Q: The target is a tail assembly chaperone: MQHFIFNIDMTDGTEHRNVAATIADQVAFSTTRARHKWPTMQDDPLLFQNFLAFSALRRTGAFAGGWDDFAAQALAVELVEAADVDPTVPTTTAV

The starting minibinder is: NNVSREEIQRSWKIVLPPARAYVREVAKKNGIEDEEEVDNAFQEFYFLLFQLLIRFLREKARQ

Structure prediction before any mutation:
Amino acid sequence: MQHFIFNIDMTDGTEHRNVAATIADQVAFSTTRARHKWPTMQDDPLLFQNFLAFSALRRTGAFAGGWDDFAAQALAVELVEAADVDPTVPTTTAV
Amino acid sequence: NNVSREEIQRSWKIVLPPARAYVREVAKKNGIEDEEEVDNAFQEFYFLLFQLLIRFLREKARQ
Repeated sequence: MQHFIFNIDMTDGTEHRNVAATIADQVAFSTTRARHKWPTMQDDPLLFQNFLAFSALRRTGAFAGGWDDFAAQALAVELVEAADVDPTVPTTTAV
Repeated sequence: NNVSREEIQRSWKIVLPPARAYVREVAKKNGIEDEEEVDNAFQEFYFLLFQLLIRFLREKARQ
């Protein structure tokens, strides 16, 4: 289980779907937490979840603001079920 | 189903202490004694447990 998939709704109506947070995003949280003395994931899992979503959107270029901008603009962050790329529905190459 | 942030946080406060006790026992059996190392090694486990809690709360709210 090395990645999480999120669906994210923004207050302005923007929707981000199937956003993959990876180990890189988890490392970013760990580094940020240590620098800013944020709670651990165990103590504040919603902060962890929301930061992973933010970090993934920033890393992929889908969101350009900083954390404070994301935290103010995010309406909902939801983990989609465990991220399997569906191996039974490849696009055109699965003949 | 929308479950409030407050209900999620309240429920997590109930679940977390016994989960920590379990993790400490597993870590000890695997020779991990440093508290920071245990926290880092089990971060994904805690997050998945949290997600199971959210799923449970949403299912309960649907009744």

A: All structures and outcomes here are model predictions, plausible but untested by experiment.

Q: What happens with the binder replacements Trp12Thr/Asp39Asn/Phe47Trp/Phe50Trp?

A: Trp12 and Asp39 hydrogen-bond to target Gln42. Phe47 nestles among target Phe4, Phe6, Met41, Phe48 and Gln49, and Phe50 covers target Pro45 and Leu46. The variant scores far below the template, meaning the best design so far, and has no reliable pose. Larger rings may crowd the interface while threonine leaves a gap, but the effects cannot be separated.

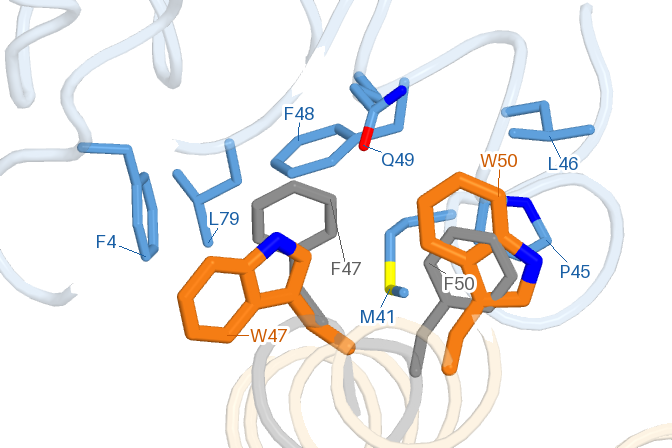
Phe47Trp/Phe50Trp overlaid on the template's pose, with old side chains gray, new ones orange, and target residues, including Phe4, Pro45 and Phe48, blue. Only one of the repeated predictions is pictured each time, with dashes for its possible hydrogen bonds; some don't hold up in repeat predictions, and the text doesn't count them.

Q: How about Leu16Pro/Asp39Asn/Gln43Val/Arg58Lys?

A: Leu16 and Asp39 contact target Gln42, Gln43 rests against target Met41 and Phe48, and Arg58 pairs with target Glu78. Computed binding goes down sharply, and the binder's placement becomes uncertain. One suspect is proline, which could disrupt the binder's first helix.

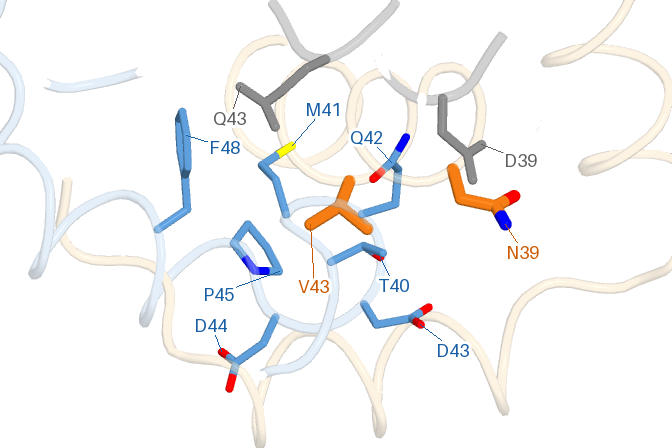
Gln43Val/Asp39Asn overlaid on the template's pose, near target Met41, Gln42 and Phe48.

Q: And Arg20Pro/Asn40His?

A: Arg20 forms a salt bridge with target Asp43, while Asn40 only grazes target Arg33. This is a much poorer predicted binder, with no dependable pose. Proline supplies neither the positive charge nor a backbone hydrogen for the helix, and either loss could matter.

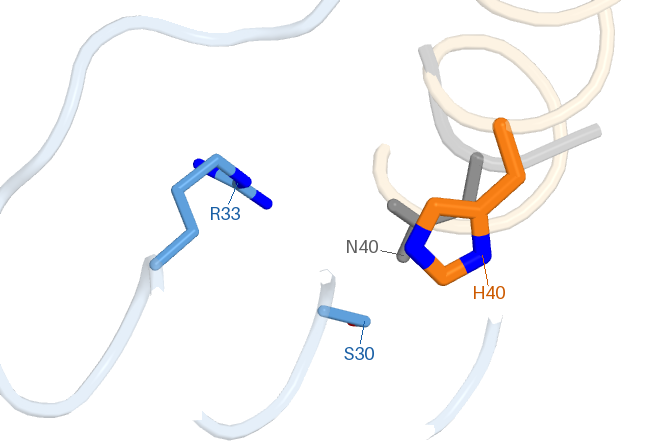
Asn40His overlaid on the template's pose, beside target Ser30 and Arg33.

Q: What does Ser4Thr/Ser11Gly/Glu44Asp/Phe56Tyr do?

A: Of these, only Glu44 has a consistent partner, target Phe4. The step is expected to reduce affinity greatly, and no clear binding arrangement emerges. Glycine might loosen the first helix, but the contacts do not explain so large a drop.

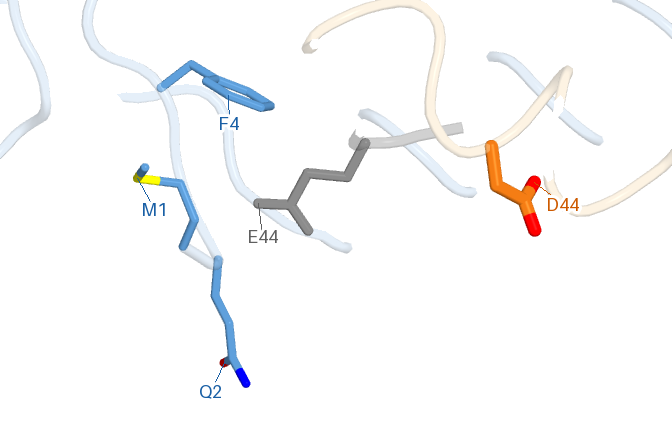
Glu44Asp overlaid on the template's pose, with target Met1, Gln2 and Phe4.

Q: What about Phe47Tyr/Leu48Ile?

A: Phe47 occupies the mostly nonpolar patch around target Phe4, Met41 and Phe48, and Leu48 touches target Met1 and Phe4. The pair scores far below the template. Tyr47 keeps most neighbours, trades target Phe6 for Leu79 and hydrogen-bonds to target Gln49, while Ile48 has no lasting contact. Burying a hydroxyl may cost more than its bond returns, though neither replacement is tested alone.

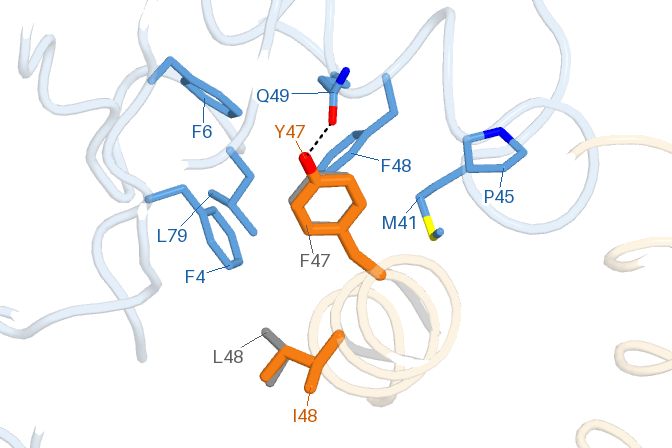
Phe47Tyr/Leu48Ile with target Phe4, Met41, Phe48, Gln49 and Leu79.

Q: How does Arg5Ile/Ile8Leu/Phe47Asn/Gln51Leu fare?

A: Arg5 and, faintly, Ile8 touch target Leu46. Phe47 fills its patch, and Gln51 hydrogen-bonds to target Gln49 and leans on target Leu79. Computed binding goes down steeply, leaving no trustworthy pose. Small, polar asparagine probably substitutes badly for the ring, and leucine cannot make glutamine's side-chain hydrogen bond.

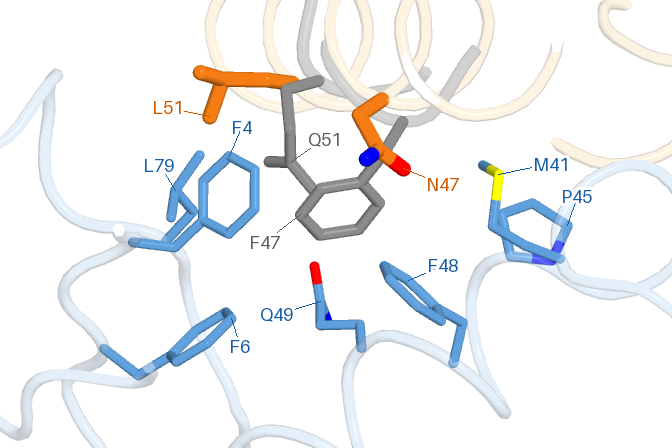
Phe47Asn/Gln51Leu overlaid on the template's pose, among target Phe4, Phe48, Gln49 and Leu79.

Q: What comes of Tyr22Leu/Arg24His?

A: Both sit in the first helix without steady target contact. The variant scores above the starting design and becomes the template. Neither new residue engages the target, although binder Asp39 now bonds to target Gln42 through its side chain instead of its backbone. The contacts offer no clear explanation, so the benefit may be indirect, perhaps in how the helices settle together.

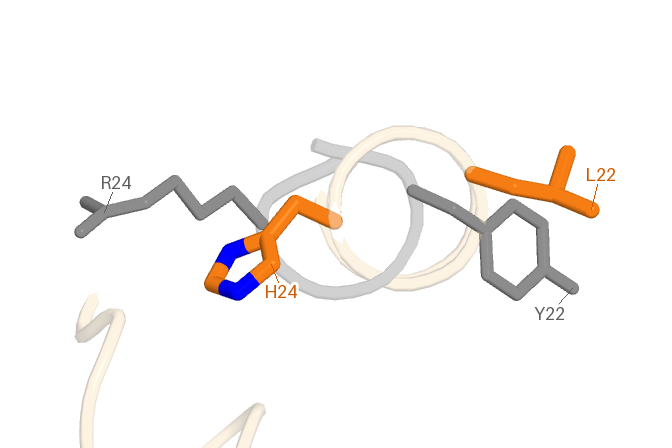
Tyr22Leu/Arg24His, with no target residue close enough to be drawn.

Q: On that template, what about Leu16Tyr/Phe47Leu?

A: Leu16 lies against target Gln42, and Phe47 against target Phe4, Met41, Phe48 and Gln49. The result is a far poorer predicted binder that cannot be placed reliably. Leucine is hydrophobic but may lack the size and flat face this patch favors. The bulkier tyrosine could also interfere.

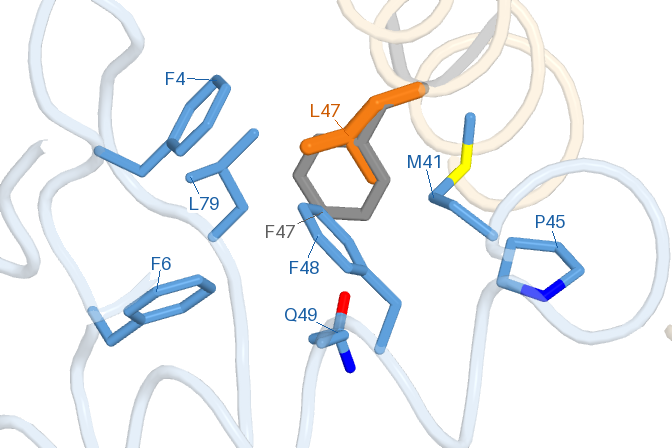
Phe47Leu overlaid on the template's pose, facing target Phe4, Met41, Phe48 and Gln49.

Q: And Gln43Pro/Tyr46Phe?

A: Gln43 contacts target Met41 and Phe48, and Tyr46 contacts target Met41 and Gln42. This step scores far below the template. Phe46 keeps both partners, but Pro43 only brushes target Met41, and binder Asp39 stops packing against target Gln42. Proline may distort the second helix, though the missing tyrosine hydroxyl could contribute.

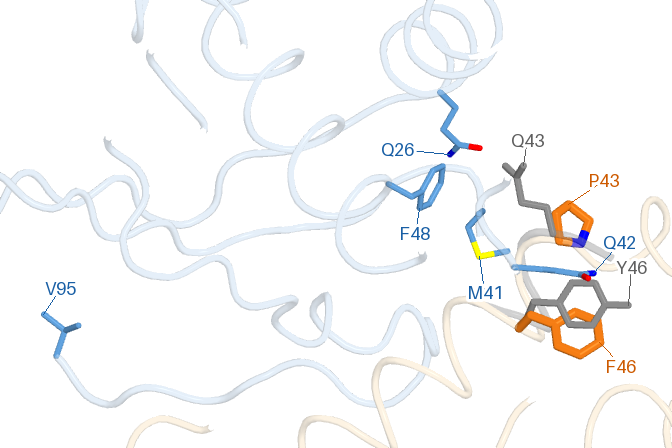
Gln43Pro/Tyr46Phe beside target Met41, Gln42 and Phe48.

Q: What happens with Glu7Asp/Gln43Gly?

A: Glu7 has no regular partner, while Gln43 again starts against target Met41 and Phe48. Computed binding goes down. Asp7 stays unengaged, Gly43 hardly reaches target Met41, and binder Tyr46 loses that methionine too. Thinner packing may be a cost in this setting, but the glycine's effect is not isolated.

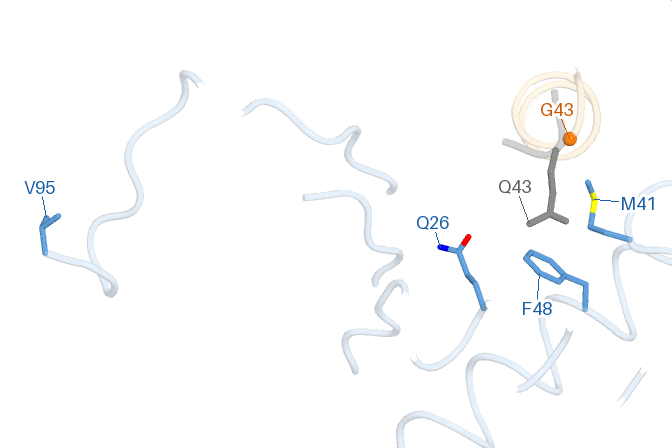
Gln43Gly with target Gln26, Met41, Phe48 and Val95.

Q: How about Asp39Val/Tyr46Ser?

A: Both original residues touch target Gln42, with Asp39 hydrogen-bonding to it, and Tyr46 also meets target Met41. The pair is expected to reduce affinity substantially. Val39 touches target Thr40 and makes a backbone hydrogen bond to target Gln42. Ser46 keeps tyrosine's partners and bonds to that glutamine too, but the pose shifts. Perhaps the large ring helps seat the binder in a way an extra hydrogen bond cannot.

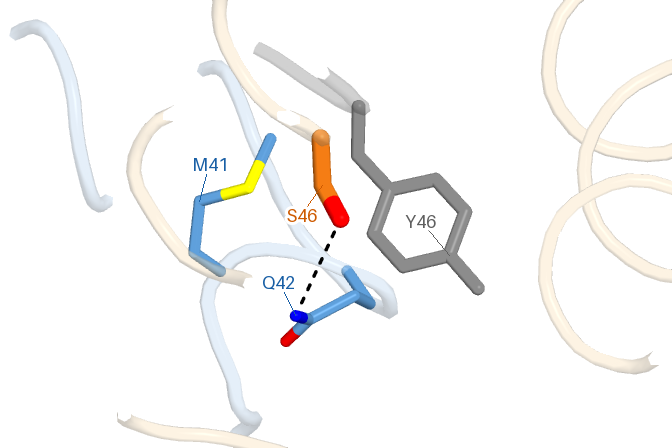
Tyr46Ser next to target Met41 and Gln42.

Q: What does Arg5Asp/Gln9Arg/Glu25Arg/Gln43Gly give?

A: Arg5 rests on target Leu46, Gln9 skims target Asp44 and Leu46, Glu25 has no steady partner, and Gln43 meets target Met41 and Phe48. This is a better predicted binder, and all four replacements enter the template.

Arg9 forms a salt bridge with target Asp44 and joins Asp5 against target Leu46. Arg25 remains unengaged, and Gly43 just grazes target Met41. Elsewhere, binder Arg20 regains its bridge to target Asp43 and binder Glu44 meets target Gln2. Target Gln42 loses its Leu16 contact and Asp39 hydrogen bond, and target Met41 loses Tyr46.

Arginines pairing with the target's adjacent aspartates plausibly drive the gain, though no single replacement can take the credit. Gln43Gly also appeared in a losing step, so it may simply be tolerated.

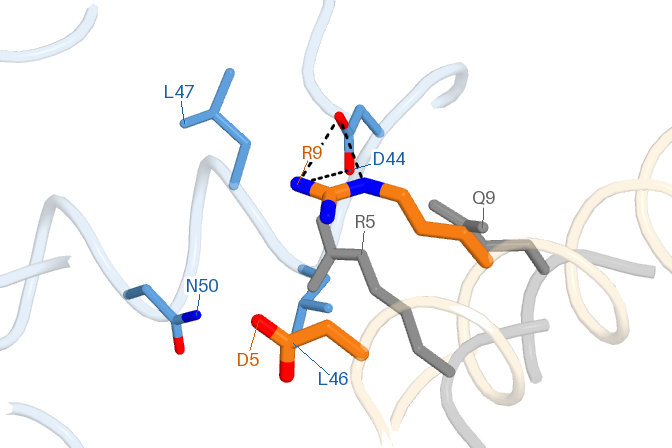
Gln9Arg/Arg5Asp near target Asp44, Leu46, Leu47 and Asn50.

Q: From there, what about Ile8Glu/Tyr46Arg?

A: Ile8 now sits against target Leu46, and Tyr46 against target Gln42. Computed binding goes down heavily, with no convincing pose. Both replacements put charge where uncharged side chains were packed, which is probably costly.

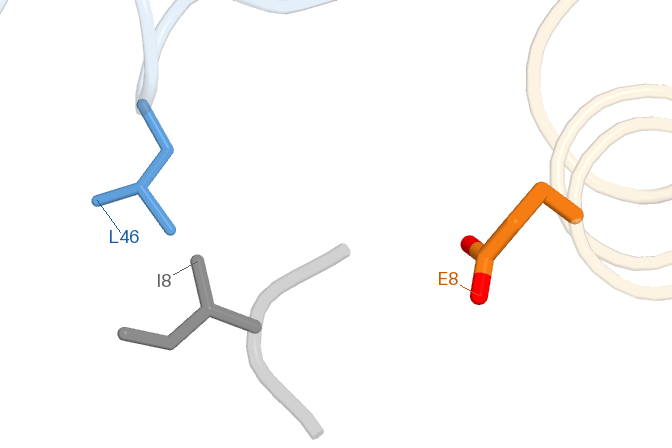
Ile8Glu overlaid on the template's pose, beside target Leu46.

Q: And Asn1Glu/Arg20Val/Asn40Tyr/Phe50Met?

A: Asn1 touches target Leu75, Arg20 bridges to target Asp43, Asn40 brushes target Gln42, and Phe50 covers target Pro45 and Leu46. The variant scores far below the template. Glu1 and Tyr40 have no steady partners, Val20 and binder Leu16 meet target Gln42, and Met50 keeps the ring's neighbours. Binder Glu44 loses a hydrogen bond to target Gln2. The missing salt bridge is a likely contributor, and flexible methionine may fit less snugly than phenylalanine.

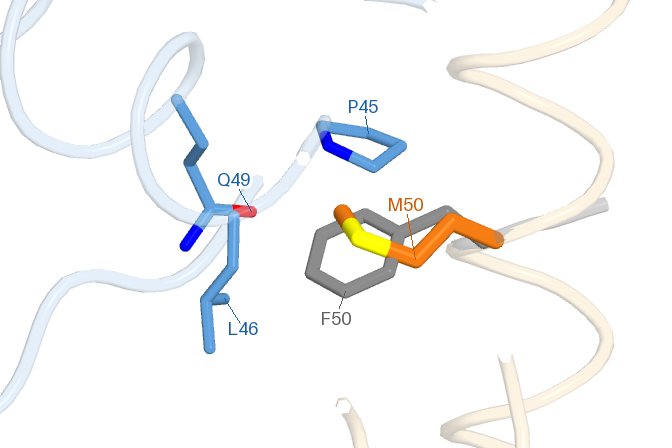
Phe50Met with target Pro45, Leu46 and Gln49.

Q: How does Glu44Pro/Leu48Asn fare?

A: Glu44 touches and hydrogen-bonds to target Gln2, while Leu48 no longer has a consistent contact. Computed binding is essentially unchanged, and the template stays. Pro44 scarcely reaches target Gln2, and Asn48 finds no partner. That hydrogen bond therefore seems dispensable, and this spot apparently accommodates even proline.

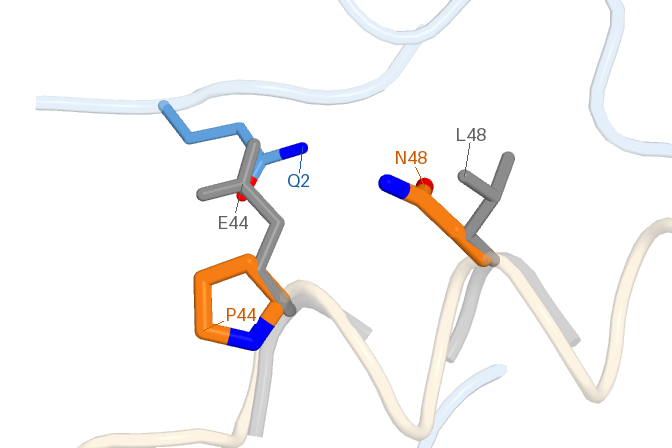
Glu44Pro/Leu48Asn near target Gln2.

Q: What about Arg9Gln/Arg25Glu/Asn40Asp/Glu44Asp?

A: Arg9 pairs with target Asp44 and lies on target Leu46, and Arg25 is unengaged. Asn40 grazes target Gln42, and Glu44 bonds to target Gln2. The step is expected to reduce affinity. Gln9 keeps both partners, but its salt bridge becomes a hydrogen bond, and the three new acidic residues make no steady contact. Binder Asp39 gains a hydrogen bond to target Gln42, and binder Arg58 a bridge to target Glu78. Losing Arg9's charge pairing while making the binder more negative may outweigh those gains.

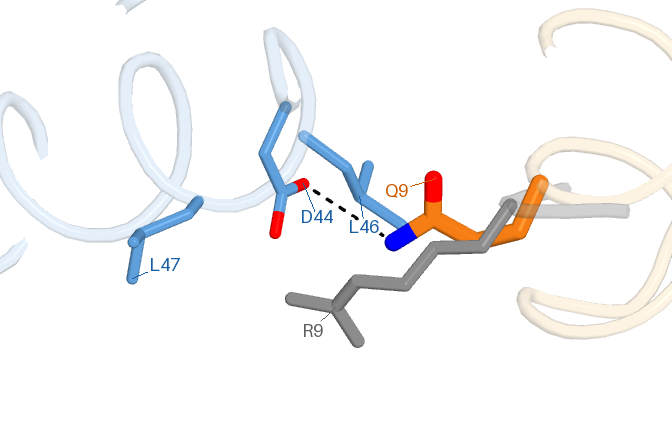
Arg9Gln beside target Asp44, Leu46 and Leu47.

Q: Which design comes out best overall?

A: The template carrying Arg5Asp/Gln9Arg/Tyr22Leu/Arg24His/Glu25Arg/Gln43Gly scores far above the start and has a confidently predicted interface. Its sequence is: NNVSDEEIRRSWKIVLPPARALVHRVAKKNGIEDEEEVDNAFGEFYFLLFQLLIRFLREKARQ

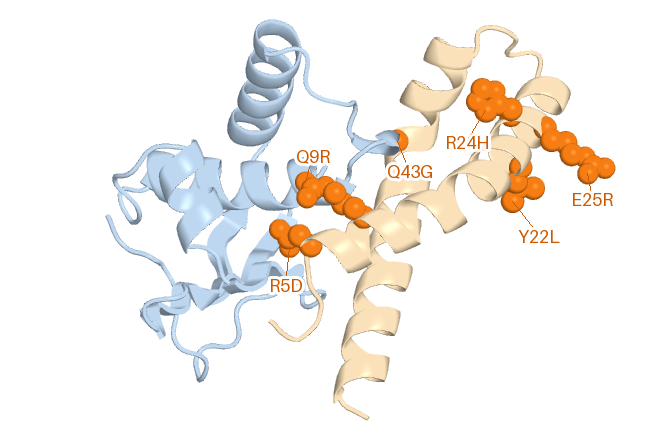
The whole final complex, with the target pale blue, the binder pale orange, and side chains that differ from the start as orange spheres.

Q: What does this target want from a binder?

A: The predictions favor an aromatic core: Phe47 against target Phe4, Met41, Phe48 and Gln49, Phe50 over target Pro45 and Leu46, and Tyr46 on target Gln42. Binder Trp12 covers target Pro45 and bonds to the backbone of target Gln42, while nonpolar Ile8 adds packing on target Leu46.

Around that core, they favor long, positive side chains at binder positions 9 and 20, facing target Asp44 and Asp43, and they retain Gln51 as a hydrogen-bond partner for target Gln49. Binder positions 44 and 48 look more permissive in the final design.

They disfavor resizing the core rings, adding polarity at binder position 47, placing charge at 8 or 46, and putting proline at 16, 20 or 43. Because every step combines replacements, each of these preferences remains an inference.